# Mutating a nanobody against a Treponema thioredoxin-like protein

The target was a thioredoxin-like fold domain-containing protein from Treponema.

Target sequence: MLVNVLTAGDDVSEKLKTYCNSLPDVDKKVMDASSDEGKSFMGAHGVSAAPMVVVLDEDGNDLLKTTDMSELEKFFS

Starting nanobody, numbered sequentially rather than by an antibody scheme: QLQLVESGGGLVQAGGSMRLSCAASRNVRYLTVGWHRQAPGKQRELVAKIRLGRTDYADSVKGRFTISRDNTKNTVYLQMNSLKVEDTAVYYCAAALYNRPWSYWGQGTQVTVSS

Computed backbone of the complex, before any changes:
Amino acid sequence: MLVNVLTAGDDVSEKLKTYCNSLPDVDKKVMDASSDEGKSFMGAHGVSAAPMVVVLDEDGNDLLKTTDMSELEKFFS
Amino acid sequence: QLQLVESGGGLVQAGGSMRLSCAASRNVRYLTVGWHRQAPGKQRELVAKIRLGRTDYADSVKGRFTISRDNTKNTVYLQMNSLKVEDTAVYYCAAALYNRPWSYWGQGTQVTVSS
Repeated sequence: MLVNVLTAGDDVSEKLKTYCNSLPDVDKKVMDASSDEGKSFMGAHGVSAAPMVVVLDEDGNDLLKTTDMSELEKFFS
Repeated sequence: QLQLVESGGGLVQAGGSMRLSCAASRNVRYLTVGWHRQAPGKQRELVAKIRLGRTDYADSVKGRFTISRDNTKNTVYLQMNSLKVEDTAVYYCAAALYNRPWSYWGQGTQVTVSS
């Protein structure tokens, strides 16, 4: 399971990044949504806007896509 | 990938107790882990499951069986008390990603309850 954080340089992005980076026992990746890597990821996973958290399974398929901190907390706690 | 290995099965008298262990080859903190059983000639059925701190049980085992997790050992337990002959089955440990089907299975451990 891999937690991907697409950031937009705003306060919501920082909160999502801080929460996700604190999670135990899971791999994390942070990407600037305006970067080539971020744009490529957004295209591949059907993400139209940042910020966004995308949780992937081991095969790279989407488990969760959200900007909602409450939804993230329910998934991880 | 993720491997699950069951242990602790064997022969026990009715009314007795037994604890099964499911050892995972890696961290299962965010997975649903469940115990299933299959008696001879029956369909495999979910007995108990745990995710994070939430547990669910089949009606036939409520109050007798307890599922628990030790994340420091990557191990899930099934404590079985007040065992009945109808609890005789092969018990399987399984894991699932979030809301997905059970995708990881152990090879099973036999539990035999004699009168």

All structures and binding effects described here were predicted computationally, not measured.

## 1. Y98P

Y98P, in the binder's CDR3, strengthened the modelled interaction. Tyrosine had rested against target F75; proline kept that contact and also reached target M1, while binder Y30 gained contact with target P24. The compact ring may have suited this nonpolar patch or stiffened the loop. This mutant became the template, the best design so far and the basis for further mutation and comparison.

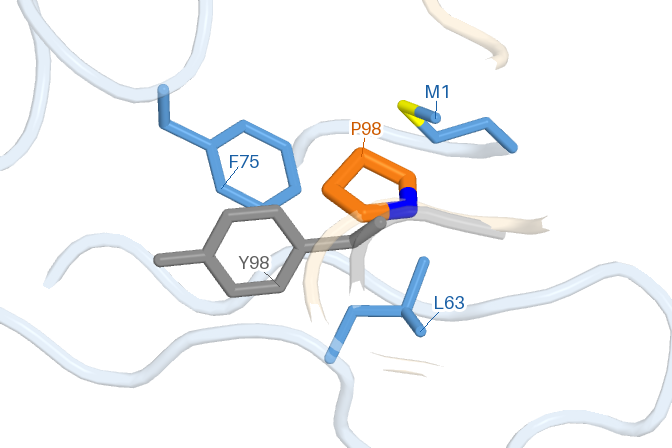
Y98P near target M1, L63 and F75, with the old side chain gray, the new one orange and target residues blue. Dashes in these pictures mark polar contacts in a single prediction; the text counts only contacts that most of the models share.

## 2. R26K/R54S

R26K/R54S ranked lower than the template. In CDR1, lysine preserved the salt bridge to target E58. In CDR2, serine lost arginine's hydrogen bond to the target S77 backbone, probably for lack of reach, and binder L52 lost contact with target F76.

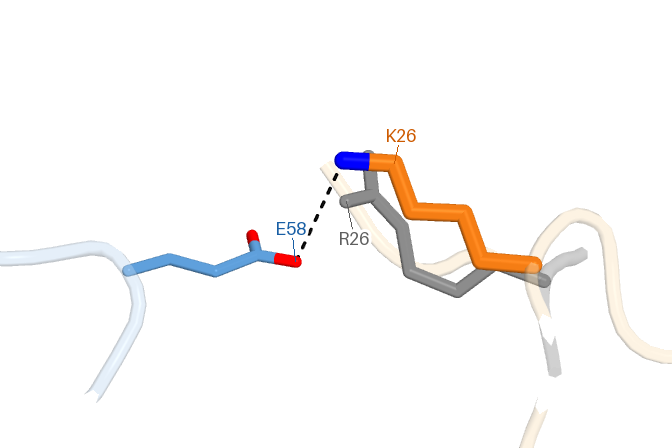
R26K beside target E58.

## 3. R26K/L97V

R26K/L97V was predicted to diminish binding. Binder K26 still paired with target E58, and valine still touched target L63, but binder R100 no longer lay against L63. A shorter side chain at 97 may have loosened this cluster, though the lysine could also have contributed.

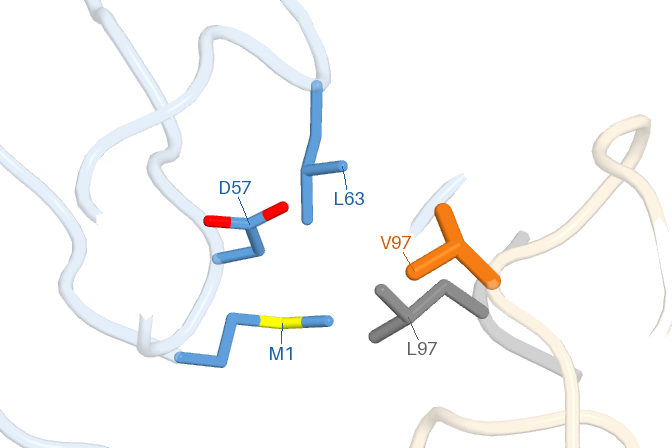
L97V with target M1, D57 and L63.

## 4. R26K/L52H

The modelled interaction weakened with R26K/L52H. The salt bridge to target E58 survived, but histidine touched only target S77, whereas leucine had also met F76. Elsewhere, binder L97 gained contact with target M1, and binder R100 lost its salt bridge to target D57.

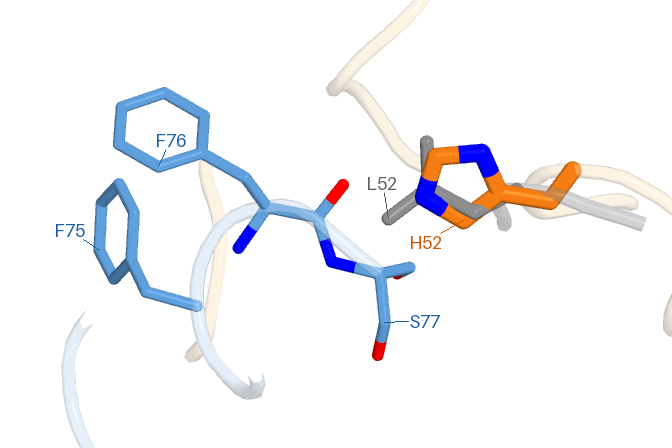
L52H near target F75, F76 and S77.

## 5. R100F

R100F, in CDR3, was expected to hurt badly. Phenylalanine retained contact with target L63 but could replace neither arginine's salt bridge to target D57 nor its hydrogen bond to the D62 backbone. Nonpolar contact alone was apparently a poor match for this acidic stretch.

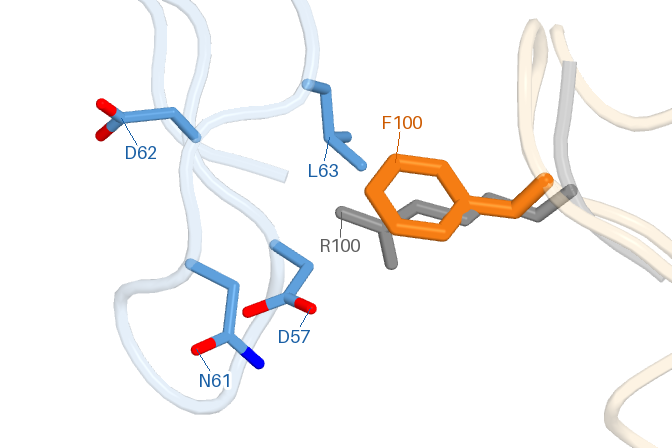
R100F among target D57, N61, D62 and L63.

## 6. R29Y/Y30V

The CDR1 mutant R29Y/Y30V ranked far lower and could not be placed reliably on the target. In the template, binder R29 formed a salt bridge with target D25, while binder Y30 nestled against target M1, P24, V26 and F76 and hydrogen-bonded to the P24 backbone. Valine was probably too small to fill that site, although this pair did not isolate its effect.

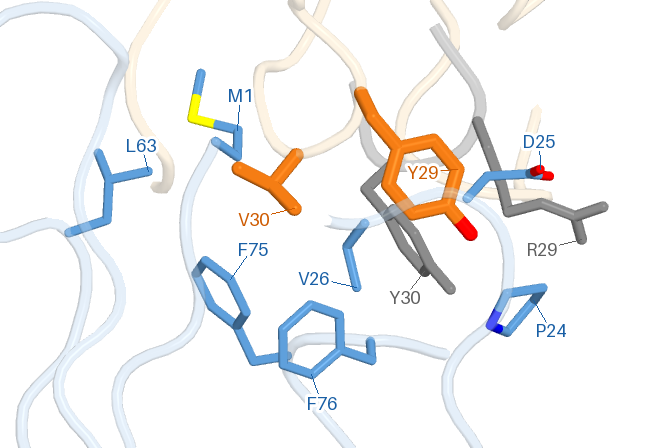
Y30V and R29Y with target M1, P24, D25, V26, L63, F75 and F76.

## 7. R26K/N27H

With R26K/N27H, predicted binding diminished. Histidine touched target D25 as asparagine had, and binder L97 gained contact with target D57, but lysine only grazed target E58. Every mutant containing R26K had ranked lower, casting suspicion on it, but it was never tested alone.

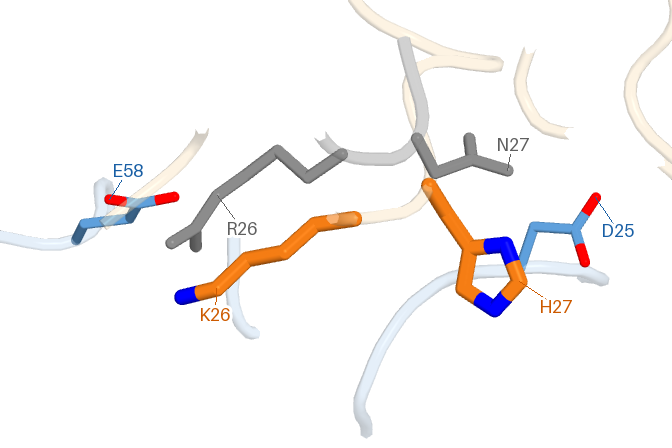
N27H and R26K beside target D25 and E58.

## 8. R51F/A96G

R51F/A96G weakened the modelled interaction. Phenylalanine leaned on target F75 instead of hydrogen-bonding to its backbone, and binder position 96 made no lasting contact before or after. The nanobody shifted, gaining contacts around target F75, while target D25 exchanged its contacts with binder N27 and R29, salt bridge included, for one with Y30. Either the missing hydrogen bond or glycine's flexibility could have prompted the shift.

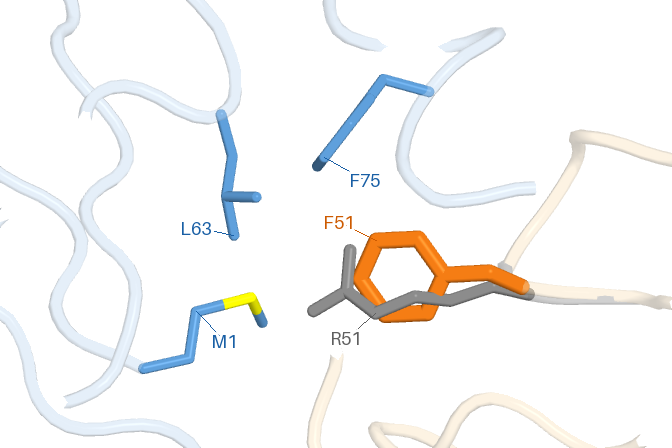
R51F near target M1, L63 and F75, with the old binder laid onto the new pose.

## 9. R51W/P98I

Predicted binding fell sharply with R51W/P98I, and no dependable binding arrangement emerged. The mutations removed both the arginine that bonded to the target F75 backbone and the proline lying against target M1 and F75. Crowding around F75 was one possible explanation.

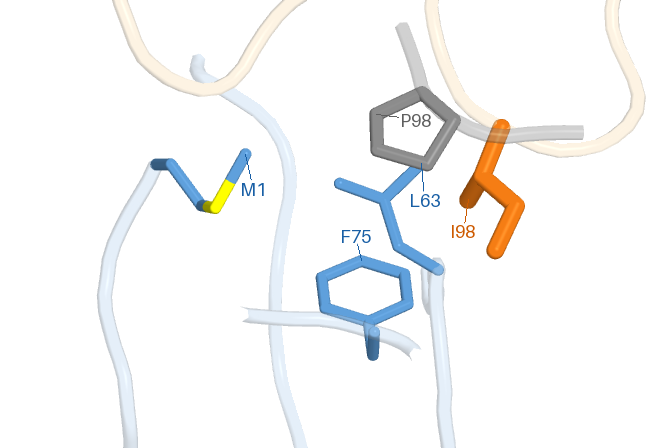
P98I near target M1, L63 and F75, with the mutant laid onto the template's pose.

## 10. R29Y/L31Y

R29Y/L31Y was predicted to boost binding and became the new template. Binder Y29 stayed against target P24 and D25 without the salt bridge, while binder Y31 reached target M1, where leucine had made no steady contact. An aromatic ring is a good partner for methionine, which may have helped.

Binder Q1 and R51 gained hydrogen bonds to target D59 and S77, respectively, and binder L97 reached target F75. In exchange, binder N27 left target D25, L52 left target F76, and R100 lost its salt bridge to target D57. Because R29Y was tolerated here, Y30V looked the likelier problem in mutant 6.

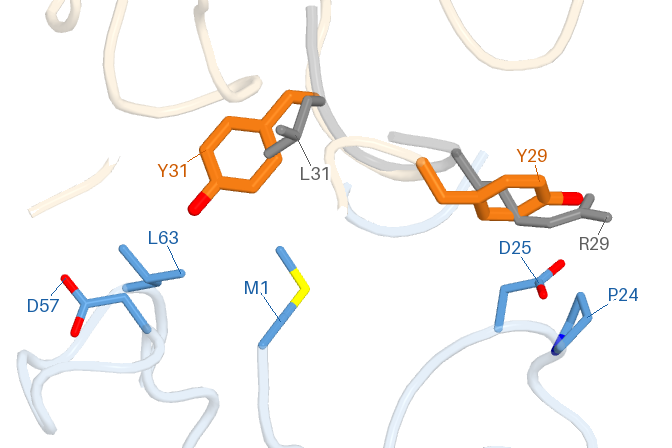
R29Y and L31Y with target M1, P24, D25, D57 and L63.

## 11. L52I/R100N

L52I/R100N ranked far below the new template, and its position on the target was uncertain. Binder L52 had touched target S77, and binder R100 had lain along target L63. Isoleucine branches closer to the backbone, and asparagine lacks arginine's length and charge. The result echoed R100F, but either mutation could have mattered.

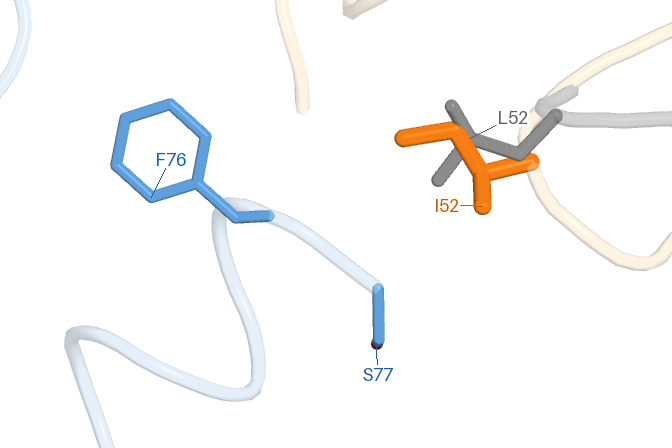
L52I beside target F76 and S77.

## 12. R54A/L97F

The modelled interaction became much weaker with R54A/L97F, leaving no trustworthy complex to inspect. Alanine could not supply arginine's hydrogen bond to the target S77 backbone, and phenylalanine may have been too bulky for leucine's place against target L63 and F75.

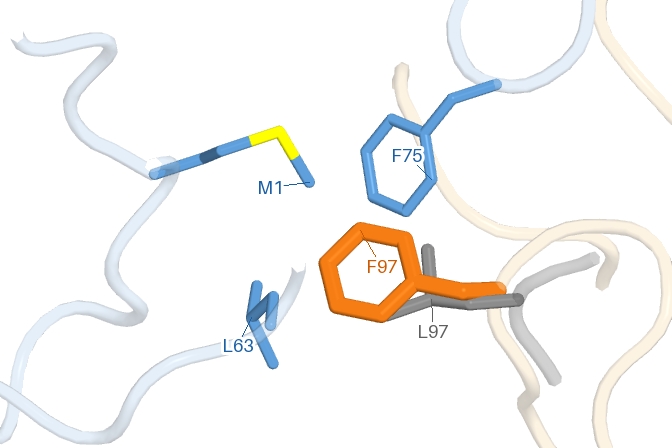
L97F near target M1, L63 and F75, with the mutant laid onto the template's pose.

## 13. Y29K/Y30F

Y29K/Y30F was expected to hurt. Lysine lost contact with target P24 but formed a salt bridge with target D25, and binder R26 regained one with target E58. Phenylalanine kept the ring contacts of binder Y30 but, lacking the hydroxyl, lost the hydrogen bond to the target P24 backbone. That bond may have been worth more than the added charge pairs, which often contribute little when exposed to water.

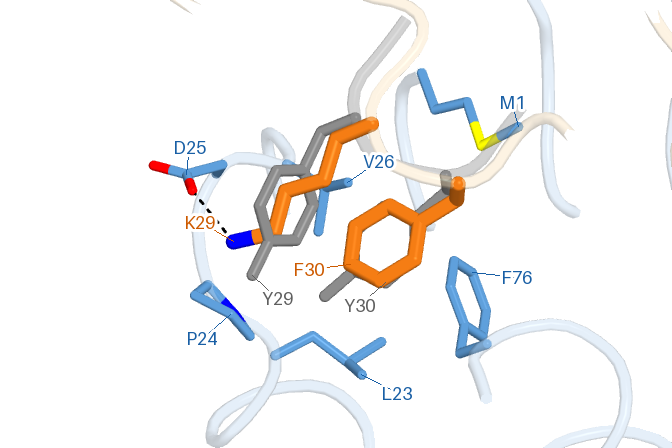
Y30F and Y29K with target M1, L23, P24, D25, V26 and F76.

## 14. W102P

W102P greatly diminished predicted binding and left the nanobody's placement unresolved. This CDR3 tryptophan had no persistent target contact, so the contacts did not explain the result. Proline may have distorted the loop or removed its internal support.

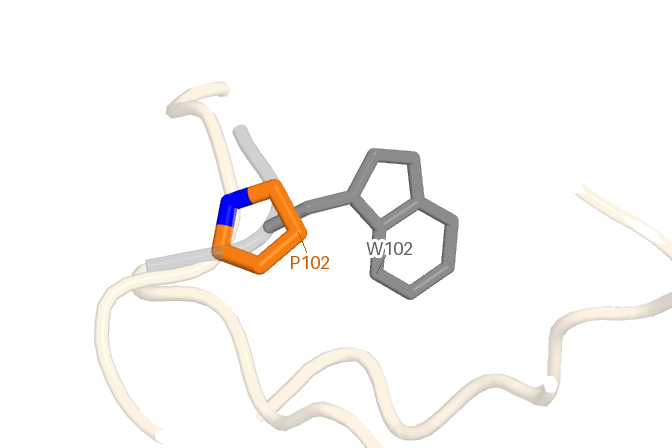
W102P, with no target residue close enough to be drawn.

## 15. R26Y/Y29N

R26Y/Y29N ranked higher and became the template. Arginine had simply touched target E58; tyrosine lay against both D57 and E58 and hydrogen-bonded to D57. Binder N29 only brushed target D25, and binder Y30 lost its packing against target P24 while keeping the hydrogen bond. The new contacts pointed to position 26 as the likelier source of the gain, though the mutations came together.

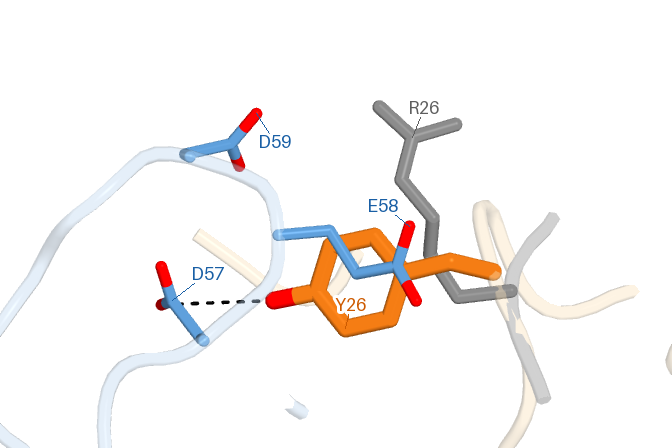
R26Y beside target D57, E58 and D59.

## 16. Y31A/L97Q

Y31A/L97Q was expected to hurt severely, and no reliable complex was obtained. Alanine removed the ring that met target M1, while glutamine put a polar amide where leucine had touched target L63 and F75. Both changes plausibly eroded the nonpolar part of the interface.

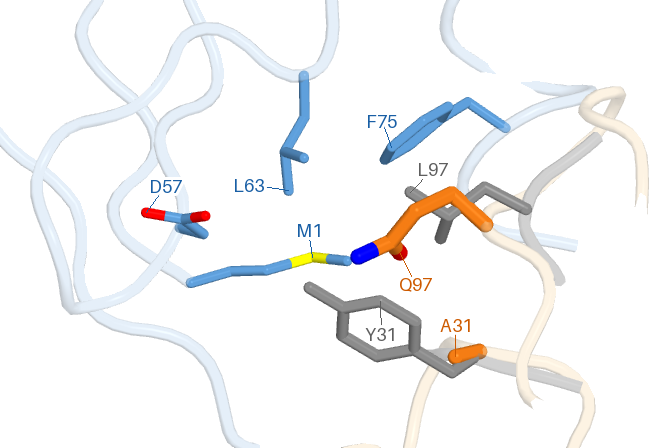
L97Q and Y31A near target M1, D57, L63 and F75, with the mutant laid onto the template's pose.

## 17. Y26R

Restoring arginine with Y26R made the modelled interaction weaker. Arginine formed salt bridges with target E58 and D59 but lost tyrosine's packing and hydrogen bond at target D57. This single mutation isolated a preference for tyrosine, suggesting that fit mattered more than opposite charge on this acidic patch.

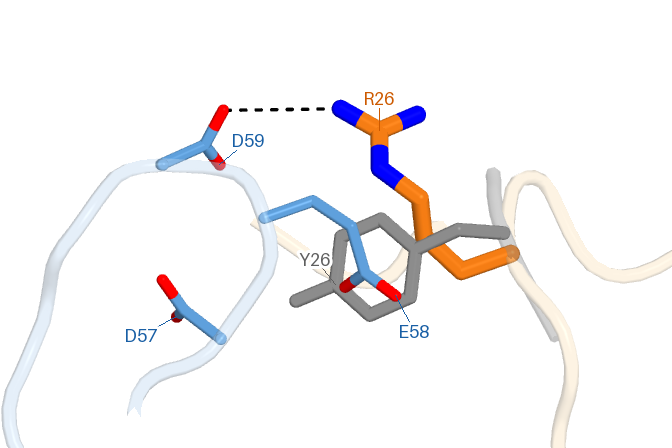
Y26R beside target D57, E58 and D59.

## 18. Y26R/N99S

Y26R/N99S ranked far lower, with no convincing placement on the target. In the template, binder N99 hydrogen-bonded to the target L63 backbone and rested against target F75. Since Y26R alone had cost less, N99S appeared to add to the damage, perhaps because serine was too short to serve both roles.

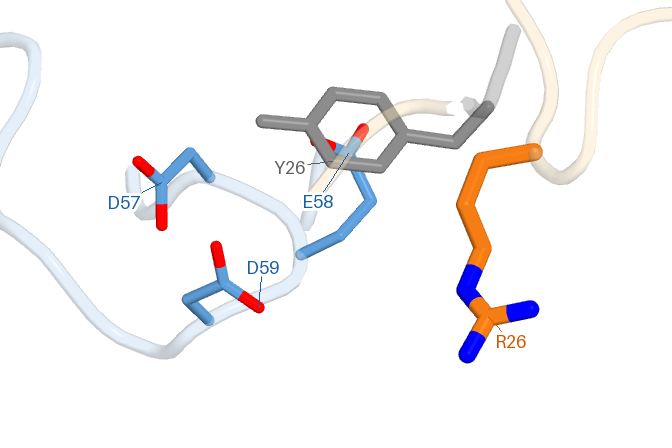
Y26R in this double mutant, with target D57, E58 and D59.

## What this target wants from a binder

The best design was mutant 15, which ranked far above the starting nanobody and differed from it by R26Y/R29N/L31Y/Y98P.

Final sequence: QLQLVESGGGLVQAGGSMRLSCAASYNVNYYTVGWHRQAPGKQRELVAKIRLGRTDYADSVKGRFTISRDNTKNTVYLQMNSLKVEDTAVYYCAAALPNRPWSYWGQGTQVTVSS

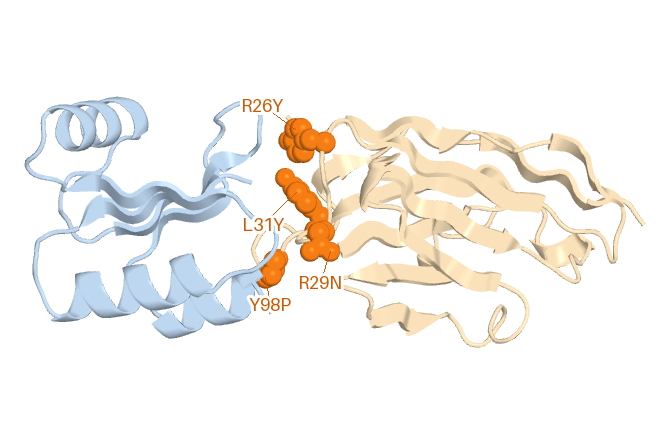
The final complex, with the target pale blue, the binder pale orange and side chains that differ from the start as orange spheres.

In this confidently modelled complex, the binder covered a nonpolar surface and surrounded it with hydrogen bonds, many to the target's backbone. In CDR1, the predictions favored tyrosine at 26 for target D57 and E58, at 30 for target M1, V26, F76 and the P24 backbone, and at 31 for target M1. Binder position 29 appeared more permissive.

In CDR3, they favored a medium-sized nonpolar leucine at 97 and proline at 98 against target F75, with N99 and R100 bonding to the backbone of target L63 and D62. In CDR2, they favored keeping the long hydrogen-bond donors R51 and R54, along with L52, around target F75 to S77.

The predictions argued most directly against phenylalanine at binder position 100, proline at 102 and arginine in place of Y26. Paired mutations also cautioned against shrinking binder Y30, Y31 or N99, placing aromatic rings at 51, or altering the size or polarity of L97. Extra salt bridges did not by themselves mean stronger predicted binding.